# An antibody against a CBS domain surface of acids and rings

A protein surface that mixes carboxylates with aromatic rings poses a chemical problem. The acids are costly to strip of water unless they receive polar partners, while the rings favor close nonpolar cover. A binder must supply both within a small area. Here the binder was an antibody Fv, and the target was a CBS domain-containing protein from Desulfuribacillus.

Target sequence: MLLVSEFRNTPAVTVEPSTSLKECLDIMERERFRHLLVIEAGKLVGIVVRKDIEGALRQPSRYPETPVEWVMSKNLVTVNNDTSLLDALKLMKKYKYSGLPVMDGDQVAGMFTETDVVKAFIAIIERENIS

Starting design: VH: EVQLQQSGPELVKPGASVKVSCKASGYTFTYYTIYWVKQSHGKSLEWIGYILASSDIISYNQKFKGKATLTVDKSSSTAFMHLNSLTSEDSAVYYCARMEDKVFLSFAYWGQGTSVTVSS VL: DIVLTQSPASLAVSLGQRATISCKASQSLKFRKKNYLNWYQQKPGQPPKLLIYAGSNRASAIPARFSGSGSGTDFTLNIHPVQEEDAATYYCQQVMQLPLTFGGGTKLEIK

The predicted pose of the binder on its target:
């Protein structure tokens, strides 16, 4: 049984909708995370990656203090701990996402990222003695 | 406490250049953006541009491209605005400002202003 | 560019009465329940001072006689009761997008 819960190892790093793009980049650089989850009133309302923020700052209308809620993706594709590894991988492929929020009901439990996928694949190859 | 201390008034002739300084204290200069604002006598405020002190990220209001050049000196925590080819239209008070971003986007911190007078 | 139109350009108000200043934006300044409009007070020889942020919130240490209202494109600054020290020019500002823009200003005089 290959579940997201077995292989996810990336904590959810969260910000409020009012958090500036500048601060988001600082958090991502300091913590070495590529994904931020935007939480409003305890609920996931968005996700942003570094490339989205960098792209936004190249636009003439944006500036470093721009709130993240302006540029975040609201098209949320999520999984939970009981989601199969295969289904999570298919979602990442279909939507071309580098990571998925992992939910426990309405609460964010963590992230499942490309880094977790690599670790999961290594672990699976080693368990199965594939050569 | 956050303070922005600007250089003194300038009286210059048409065609000259001027460099206005804005020395920051009371916070980590490289973590914040410095904004520049023009106010002609008896007129409203115009945003000139900003510079993020930690990087090469600079943005200009299109109206001031070619007129203003923004730089920083990180070692002295000082931002500079260079105005070239001055005309009477450039006579104004120039402010540096920093946003308050933890509560809401606003110019909460202002320098005292630098008067630039262009006269023959 | 977002244009902010203030009215009136000037007004004279008797001590203790109400001053009402309008700011109209060329496009909505509302995003996700927040209004990206600020108000500043400026006295001669001084930089602007933040009064109201996000349409209606008083900045630190600003007296309760200053209030902001409105949403979207129409915003109002009210000063009641007007005091001697309120003689100043008042500016609205949008922080929705670059270029950041200010209203033309409203000069308040005390009769």
């Amino acid at each position: 049984m290959l579940l997201v819960s077995e292989f996810r190892n990336t904590p959810a790093v969260t910000v409020e909708p009012s958090t500036s793009l500048k601060e988001c980049l600082d958090i991502m650089e300091r913590e070495r995370f590529r994904h931020l989850l935007v939480i409003e009133a305890g609920k996931l309302v968005g996700i942003v990656v570094r490339k989205d923020i960098e792209g936004a700052l190249r636009q003439p209308s944006r500036y470093p203090e721009t709130p993240v809620e302006w540029v975040m993706s609201k098209n949320l594709v999520t999984v939970n701990n009981d989601t199969s590894l295969l289904d999570a991988l298919k979602l990442m492929k279909k939507y071309k996402y580098s990571g998925l929020p992992v939910m426990d009901g309405d609460q964010v439990a963590g992230m499942f990222t490309e880094t977790d996928v690599v670790k999961a694949f290594i672990a699976i190859i080693e368990r199965e003695n594939i050569s | 406490e956050v303070q922005l201390q600007q250089s003194g008034p300038e009286l210059v002739k048409p065609g000259a250049s001027v460099k206005v300084s804005c020395k920051a204290s009371g916070y980590t200069f490289t973590y914040y953006t410095i904004y520049w604002v023009k106010q002609s006598h008896g007129k409203s405020l115009e945003w000139i541009g900003y510079i993020l002190a930690s990087s090469d990220i600079i943005s200009y209001n299109q109206k001031f491209k070619g007129k203003a050049t923004l730089t920083v000196d990180k070692s002295s925590s000082t931002a500079f605005m260079h105005l070239n080819s001055l005309t009477s239209e450039d006579s104004a008070v120039y402010y540096c400002a920093r946003m308050e971003d933890k509560v809401f986007l606003s110019f909460a911190y202002w320098g005292q202003g630098t008067s630039v007078t262009v006269s023959s | 560019d977002i244009v902010l139109t203030q009215s009136p350009a000037s007004l004279a108000v008797s001590l203790g009465q109400r001053a009402t200043i309008s700011c109209k934006a060329s496009q909505s300044l509302k995003f996700r329940k927040k209004n990206y409009l600020n108000w500043y007070q400026q006295k001669p020889g001084q930089p602007p001072k933040l009064l109201i942020y996000a349409g209606s919130n008083r900045a630190s240490a600003i007296p309760a006689r200053f209030s902001g209202s409105g949403s979207g494109t129409d915003f109002t600054l009210n000063i009641h009761p007007v005091q001697e020290e309120d003689a100043a020019t008042y500016y609205c500002q949008q922080v929705m997008q670059l270029p950041l823009t200010f209203g033309g200003g409203t000069k308040l005089e005390i009769k």

Residues are numbered sequentially along each chain, not by an antibody convention. Those marked VH or VL belong to the antibody. Nothing was measured in a laboratory: every structure and outcome was computed. Each trial modified the incumbent, meaning the best design up to that point, and was compared with it.

## Around target Tyr63 and Glu65

Trial 1 combined VH Thr33→Phe, VH Met99→Ile, VL Val95→Tyr and VL Leu98→Met, and predicted binding came out far weaker than for the incumbent. VH Thr33 had hydrogen-bonded to target Glu65, while VH Met99 lay against target Tyr63 and Glu65. VL Val95 had made a backbone hydrogen bond to target Tyr63, and VL Leu98 had covered the target loop from Pro60 to Tyr63. The variant could not be placed reliably. The new rings may have crowded this region, but no single change could be blamed.

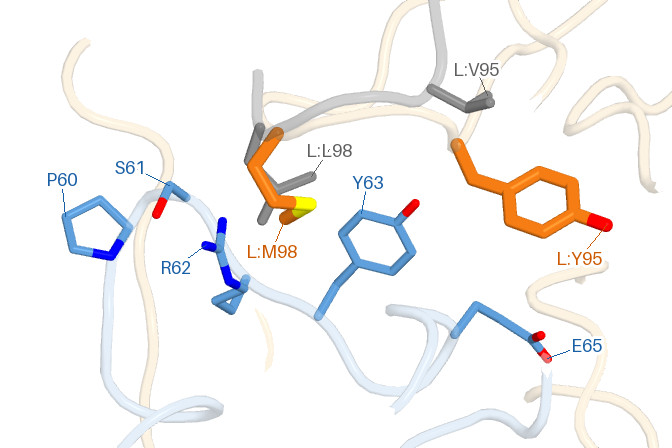
VL Leu98→Met and VL Val95→Tyr are shown near target Pro60, Ser61, Arg62, Tyr63 and Glu65, with old side chains gray, new ones orange and target residues blue. Only one of the repeated predictions is pictured each time, with dashes for its possible hydrogen bonds; a bond that most other predictions lack is treated as absent in the text.

In trial 2, introducing VH Thr33→Asn into the incumbent produced a large loss in predicted binding. No dependable model showed what became of the hydrogen bond to target Glu65. Asparagine can also donate hydrogen bonds, so polarity alone seemed insufficient. It is longer than threonine and lacks the branch at the beta carbon, and may have fitted poorly.

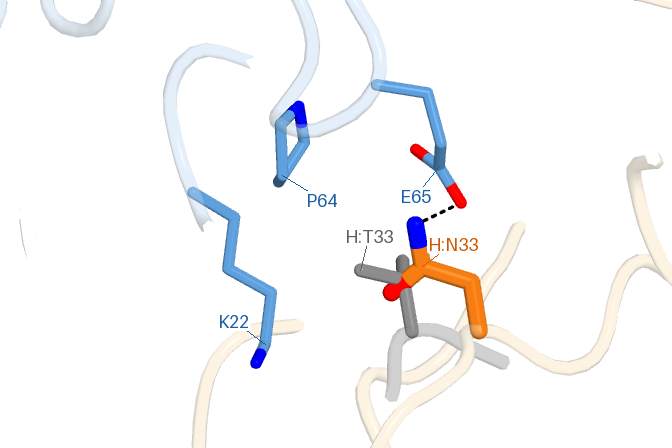
VH Thr33→Asn is shown with target Lys22, Pro64 and Glu65.

In trial 3, VH Tyr35→Asp undermined the predicted interaction. The tyrosine had both rested against target Glu65 and hydrogen-bonded to it. The variant's placement was uncertain, but exchanging a long donor for a short, negative side chain plausibly removed that support and repelled the glutamate.

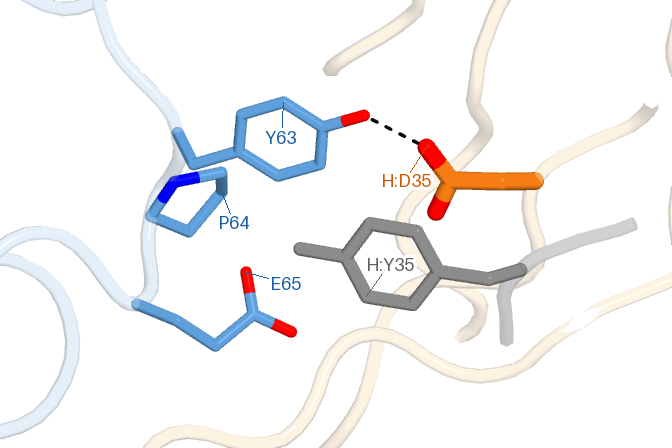
VH Tyr35→Asp is shown with target Tyr63, Pro64 and Glu65.

Trial 4 evaluated VH Tyr31→Arg, VH Tyr35→Phe, VH Lys102→Met and VH Leu105→Arg, which together hurt predicted binding badly. VH Tyr31 had only grazed target Lys22, and VH Lys102 had no lasting partner. The likelier costs were removing the VH Tyr35 hydroxyl that bonded to target Glu65, and putting a charge where VH Leu105 had covered target Glu65 and Pro67. With several changes and no trustworthy structure, this remained an inference.

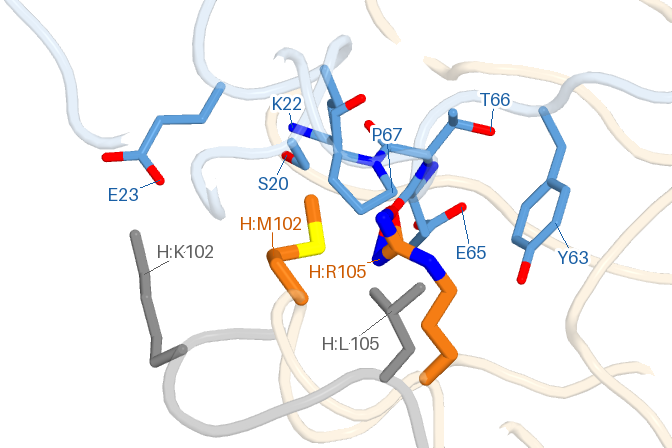
VH Leu105→Arg and VH Lys102→Met are shown near target residues including Lys22, Tyr63, Glu65 and Pro67.

## CDR-L1 and target Glu69

Trial 5 brought VH Tyr32→Ser, VL Phe31→Trp, VL Arg32→Tyr and VL Lys34→Glu, and predicted binding deteriorated. VH Tyr32 had made no stable contact, whereas VL Phe31 had sat against target Glu69 and Trp70. VL Arg32 had formed salt bridges with target Glu40 and Glu69, and VL Lys34 had also paired with that Glu69. The new arrangement was unresolved, but removing positive charges and adding a negative one probably suited this acidic patch poorly.

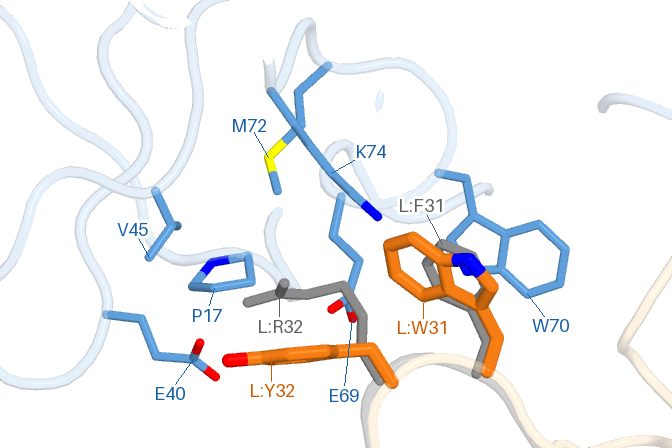
VL Phe31→Trp and VL Arg32→Tyr are shown with the variant laid onto the earlier design's pose, near target Glu40, Glu69, Trp70 and Met72.

In trial 6, VH Tyr31→Ser, VH Val103→Gly, VL Lys34→Arg and VL Gln97→Asp were predicted to leave the antibody binding less tightly. Of the original residues, only VL Lys34 had a firm contact, its salt bridge to target Glu69, and arginine preserved the charge. Glycine might have loosened CDR-H3, but no reliable structure emerged, and the old contacts did not explain the loss.

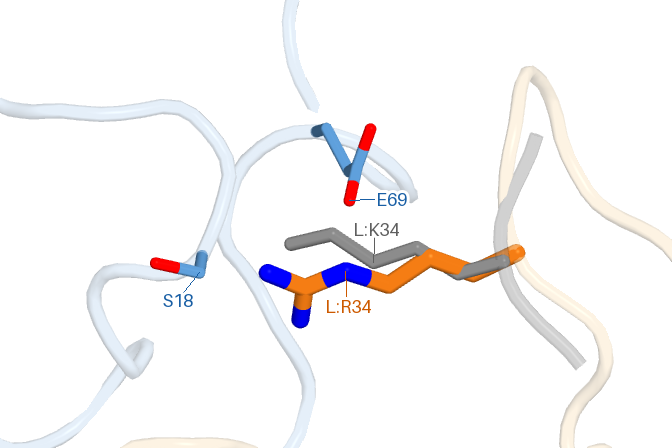
VL Lys34→Arg is shown with target Ser18 and Glu69.

## CDR-L3 beside target Tyr63

With VL Leu100→Phe in trial 7, predicted binding came out stronger than for the incumbent. Both side chains lay against target Tyr63, so the partner stayed the same. The broad, flat phenyl ring probably covered the tyrosine better than leucine had. The gain came even though VL Tyr36 lost its hydrogen bond to target Glu69. This variant became the incumbent.

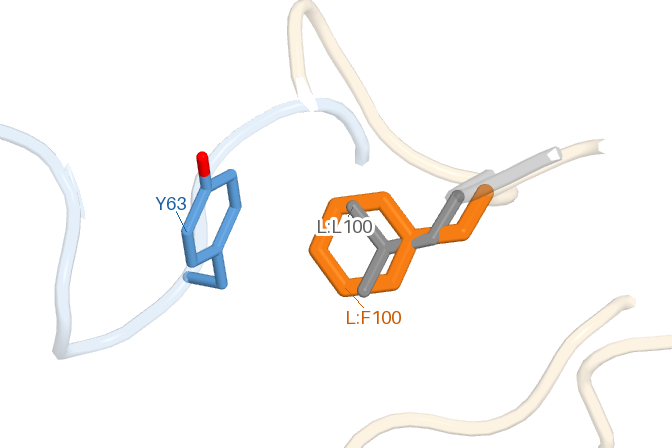
VL Leu100→Phe is shown with target Tyr63.

## The target helix bearing Lys22 and Asp26

Introduced in trial 8, VH Ser55→Tyr produced a gain in predicted binding. The serine in CDR-H2 had made no consistent contact. Tyrosine reached target Leu25 and hydrogen-bonded to both the side chain and backbone of target Asp26. VH Tyr31 also gained a backbone hydrogen bond to target Lys22. A long ring with a polar tip apparently suited a helix that presented a hydrocarbon beside an acid, and the change was carried forward.

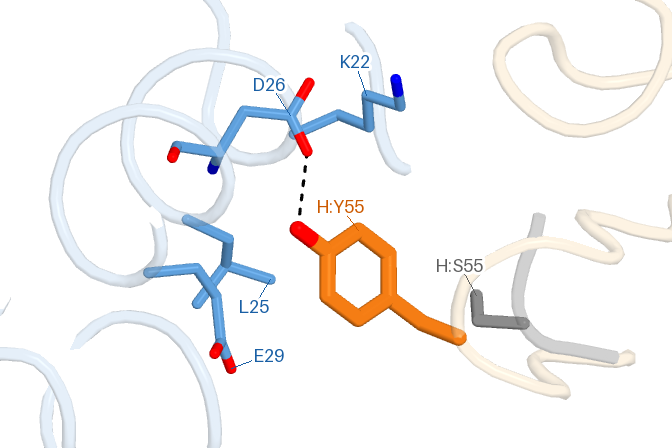
VH Ser55→Tyr is shown with target Lys22, Leu25, Asp26 and Glu29.

In trial 9, VH Tyr31→Ser left the predicted interaction essentially undisturbed. Serine kept the hydrogen bond to target Lys22, which came from the antibody backbone and so needed no ring. This also made the same change a less likely cause of the loss in trial 6, although the surrounding design had differed. The incumbent retained its tyrosine.

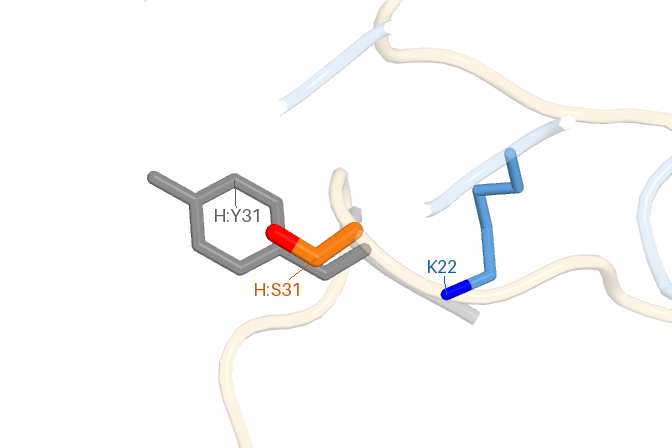
VH Tyr31→Ser is shown with target Lys22.

## The target loop from Pro60 to Pro67

Trial 10 evaluated VL Leu98→Arg, which hurt predicted binding severely. Leucine had nestled against target Ser61, Arg62 and Tyr63, with a backbone-to-backbone hydrogen bond to target Ser61. Arginine bonded to the backbone of target Leu57, Gln59 and Arg62, and the backbone pairing shifted to target Pro60. The new hydrogen bonds apparently failed to repay the altered fit and the cost of partly burying a charge near target Arg62. More hydrogen bonds need not mean a better interface.

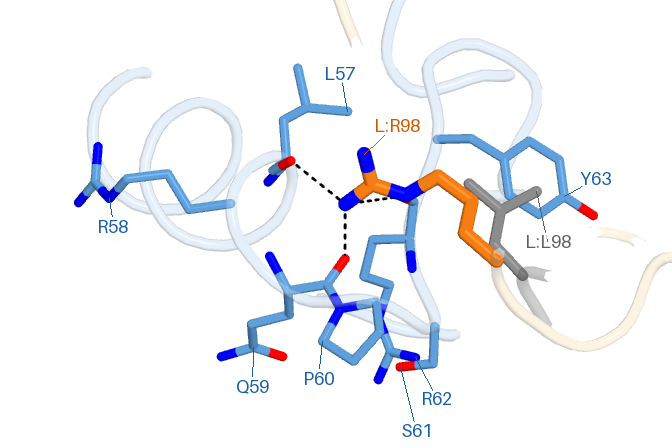
VL Leu98→Arg is shown with the target stretch from Leu57 to Tyr63.

Trial 11 turned to VH Leu105→Phe, and predicted binding deteriorated sharply. Leucine had touched target Tyr63, Glu65 and Pro67, whereas phenylalanine kept only the glutamate and proline. That modest difference hardly explained so large a drop, though the rigid ring may have fitted badly. The substitution favored at VL position 100 did not transfer to this setting.

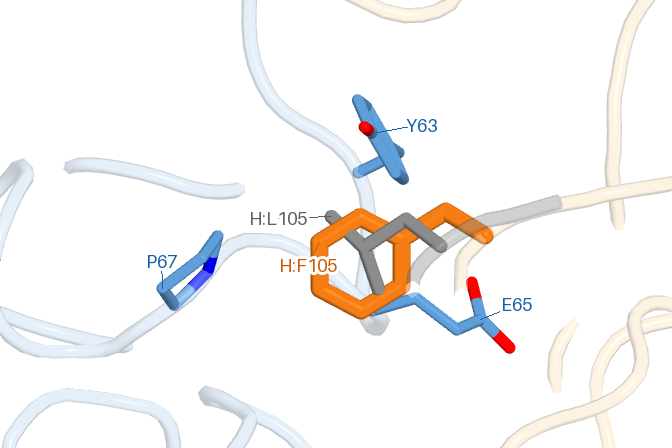
VH Leu105→Phe is shown with target Tyr63, Glu65 and Pro67.

In trial 12, VH Thr33→Ile, VH Ser54→Gly, VL Lys34→His and VL Phe100→Val were predicted to leave the antibody binding much less tightly. Isoleucine traded the hydrogen bond to target Glu65 for packing against target Pro64 and Glu65. VH Ser54 and VL Lys34 had made only glancing contacts in this incumbent. Valine lost hold of target Tyr63, and VH Tyr55 lost its contacts with target Leu25 and the target Asp26 backbone. Thus both earlier improvements were eroded, which probably outweighed a new salt bridge from VL Lys33 to target Glu40.

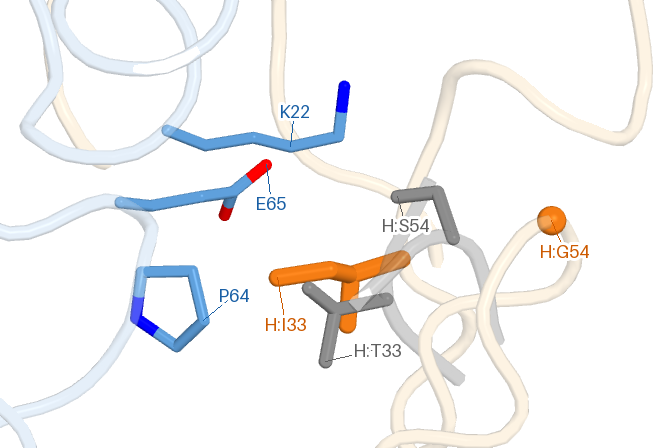
VH Thr33→Ile and VH Ser54→Gly are shown with target Lys22, Pro64 and Glu65.

With VH Thr33→Val alone in trial 13, predicted binding came out about equal to the incumbent's. Valine gave up the hydrogen bond to target Glu65 and instead rested against target Pro64 and Glu65. Because valine closely matches threonine in shape, while polar asparagine had fared badly, a small beta-branched side chain seemed to matter more than the hydroxyl. Threonine stayed in the incumbent.

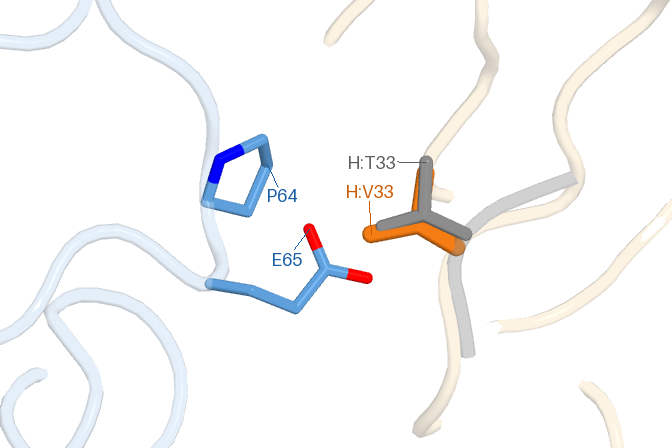
VH Thr33→Val is shown with target Pro64 and Glu65.

## Target Glu69 and the rim around Pro64

Introduced together in trial 14, VH Ile57→Leu, VH Lys102→Ser, VL Lys34→Arg and VL Gln97→Glu produced a gain in predicted binding. Arginine formed a salt bridge with target Glu69, which the lysine had by then only skimmed. VH Leu57 and VL Glu97 added faint contacts with target Pro64 and Arg62, respectively, while VH Ser102 remained unengaged. VL Met96 gained a backbone hydrogen bond to target Arg62, and VH Leu105 lost contact with target Tyr63.

The salt bridge was a plausible contributor, but it was never isolated, and the same arginine had been part of the weaker variant in trial 6. All four changes were carried forward.

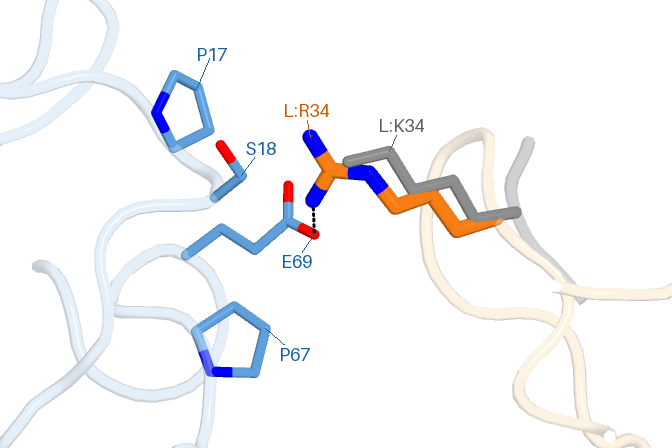
VL Lys34→Arg is shown with target Pro17, Ser18, Pro67 and Glu69.

In trial 15, VH Tyr50→Ala, VH Leu57→Ile, VL Arg34→Glu and VL Glu97→His greatly undermined the predicted interaction. Alanine abandoned the tyrosine's contacts with target Tyr63 and Pro64. Glutamate lost the salt bridge to target Glu69, and the VL Met96 backbone bond to target Arg62 disappeared. VH Ile57 settled against target Pro64 and VL His97 against target Ser61, apparently without compensating. The missing ring and reversed charge were both plausible causes.

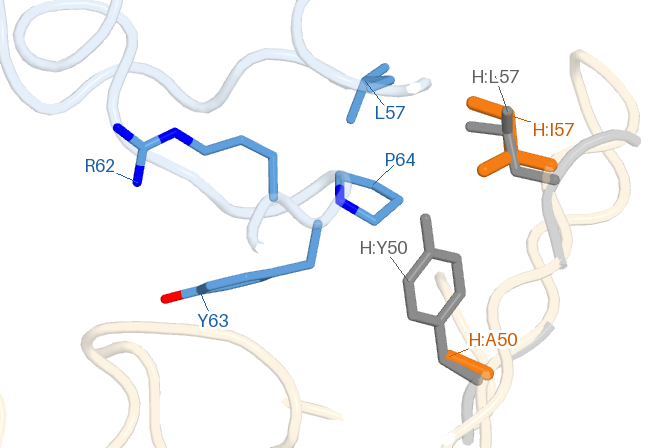
VH Tyr50→Ala and VH Leu57→Ile are shown with target Leu57, Arg62, Tyr63 and Pro64.

## The assembled interface

The best design overall came from trial 14. It carried VH Ser55→Tyr, VH Ile57→Leu, VH Lys102→Ser, VL Lys34→Arg, VL Gln97→Glu and VL Leu100→Phe. Its interface was modelled with confidence, and its predicted binding was far stronger than the starting design's.

Final design: VH: EVQLQQSGPELVKPGASVKVSCKASGYTFTYYTIYWVKQSHGKSLEWIGYILASYDLISYNQKFKGKATLTVDKSSSTAFMHLNSLTSEDSAVYYCARMEDSVFLSFAYWGQGTSVTVSS VL: DIVLTQSPASLAVSLGQRATISCKASQSLKFRKRNYLNWYQQKPGQPPKLLIYAGSNRASAIPARFSGSGSGTDFTLNIHPVQEEDAATYYCQQVMELPFTFGGGTKLEIK

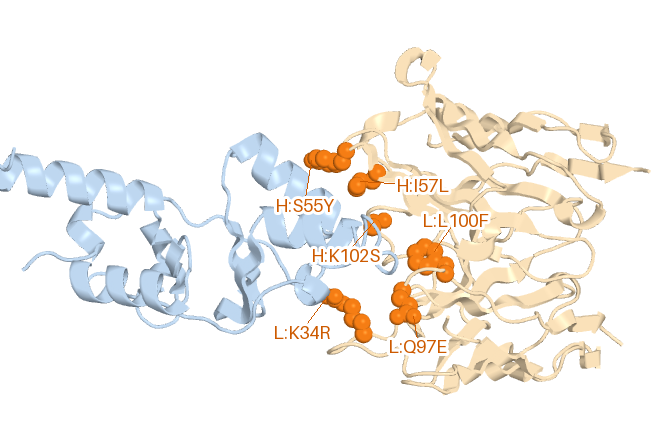
The whole final complex is shown with the target pale blue, the binder pale orange and the side chains that differ from the start as orange spheres.

## What this target wants from a binder

The predictions favored close nonpolar cover for target Tyr63 and Pro64, supplied by VL Phe100, VH Tyr50 and VH Met99, with leucines at VL 98 and VH 105 along the same target loop. Beside target Glu65, they favored the long donor VH Tyr35 and a small beta-branched residue, threonine or valine, at VH 33. VH Tyr55 extended the interface to target Leu25 and Asp26, while VH 31 tolerated a much smaller side chain.

In the best model, VL Phe31, Tyr36 and Met96 covered target Trp70. Arginines at VL 32 and 34 met the acidic patch of target Glu40 and Glu69, although the evidence for these positive charges came only from combined changes.

The predictions disfavored aspartate at VH 35, asparagine at VH 33, arginine at VL 98 and phenylalanine at VH 105. Less directly, they argued against an acid at VL 34 and against shrinking the rings at VH 50 and VL 100.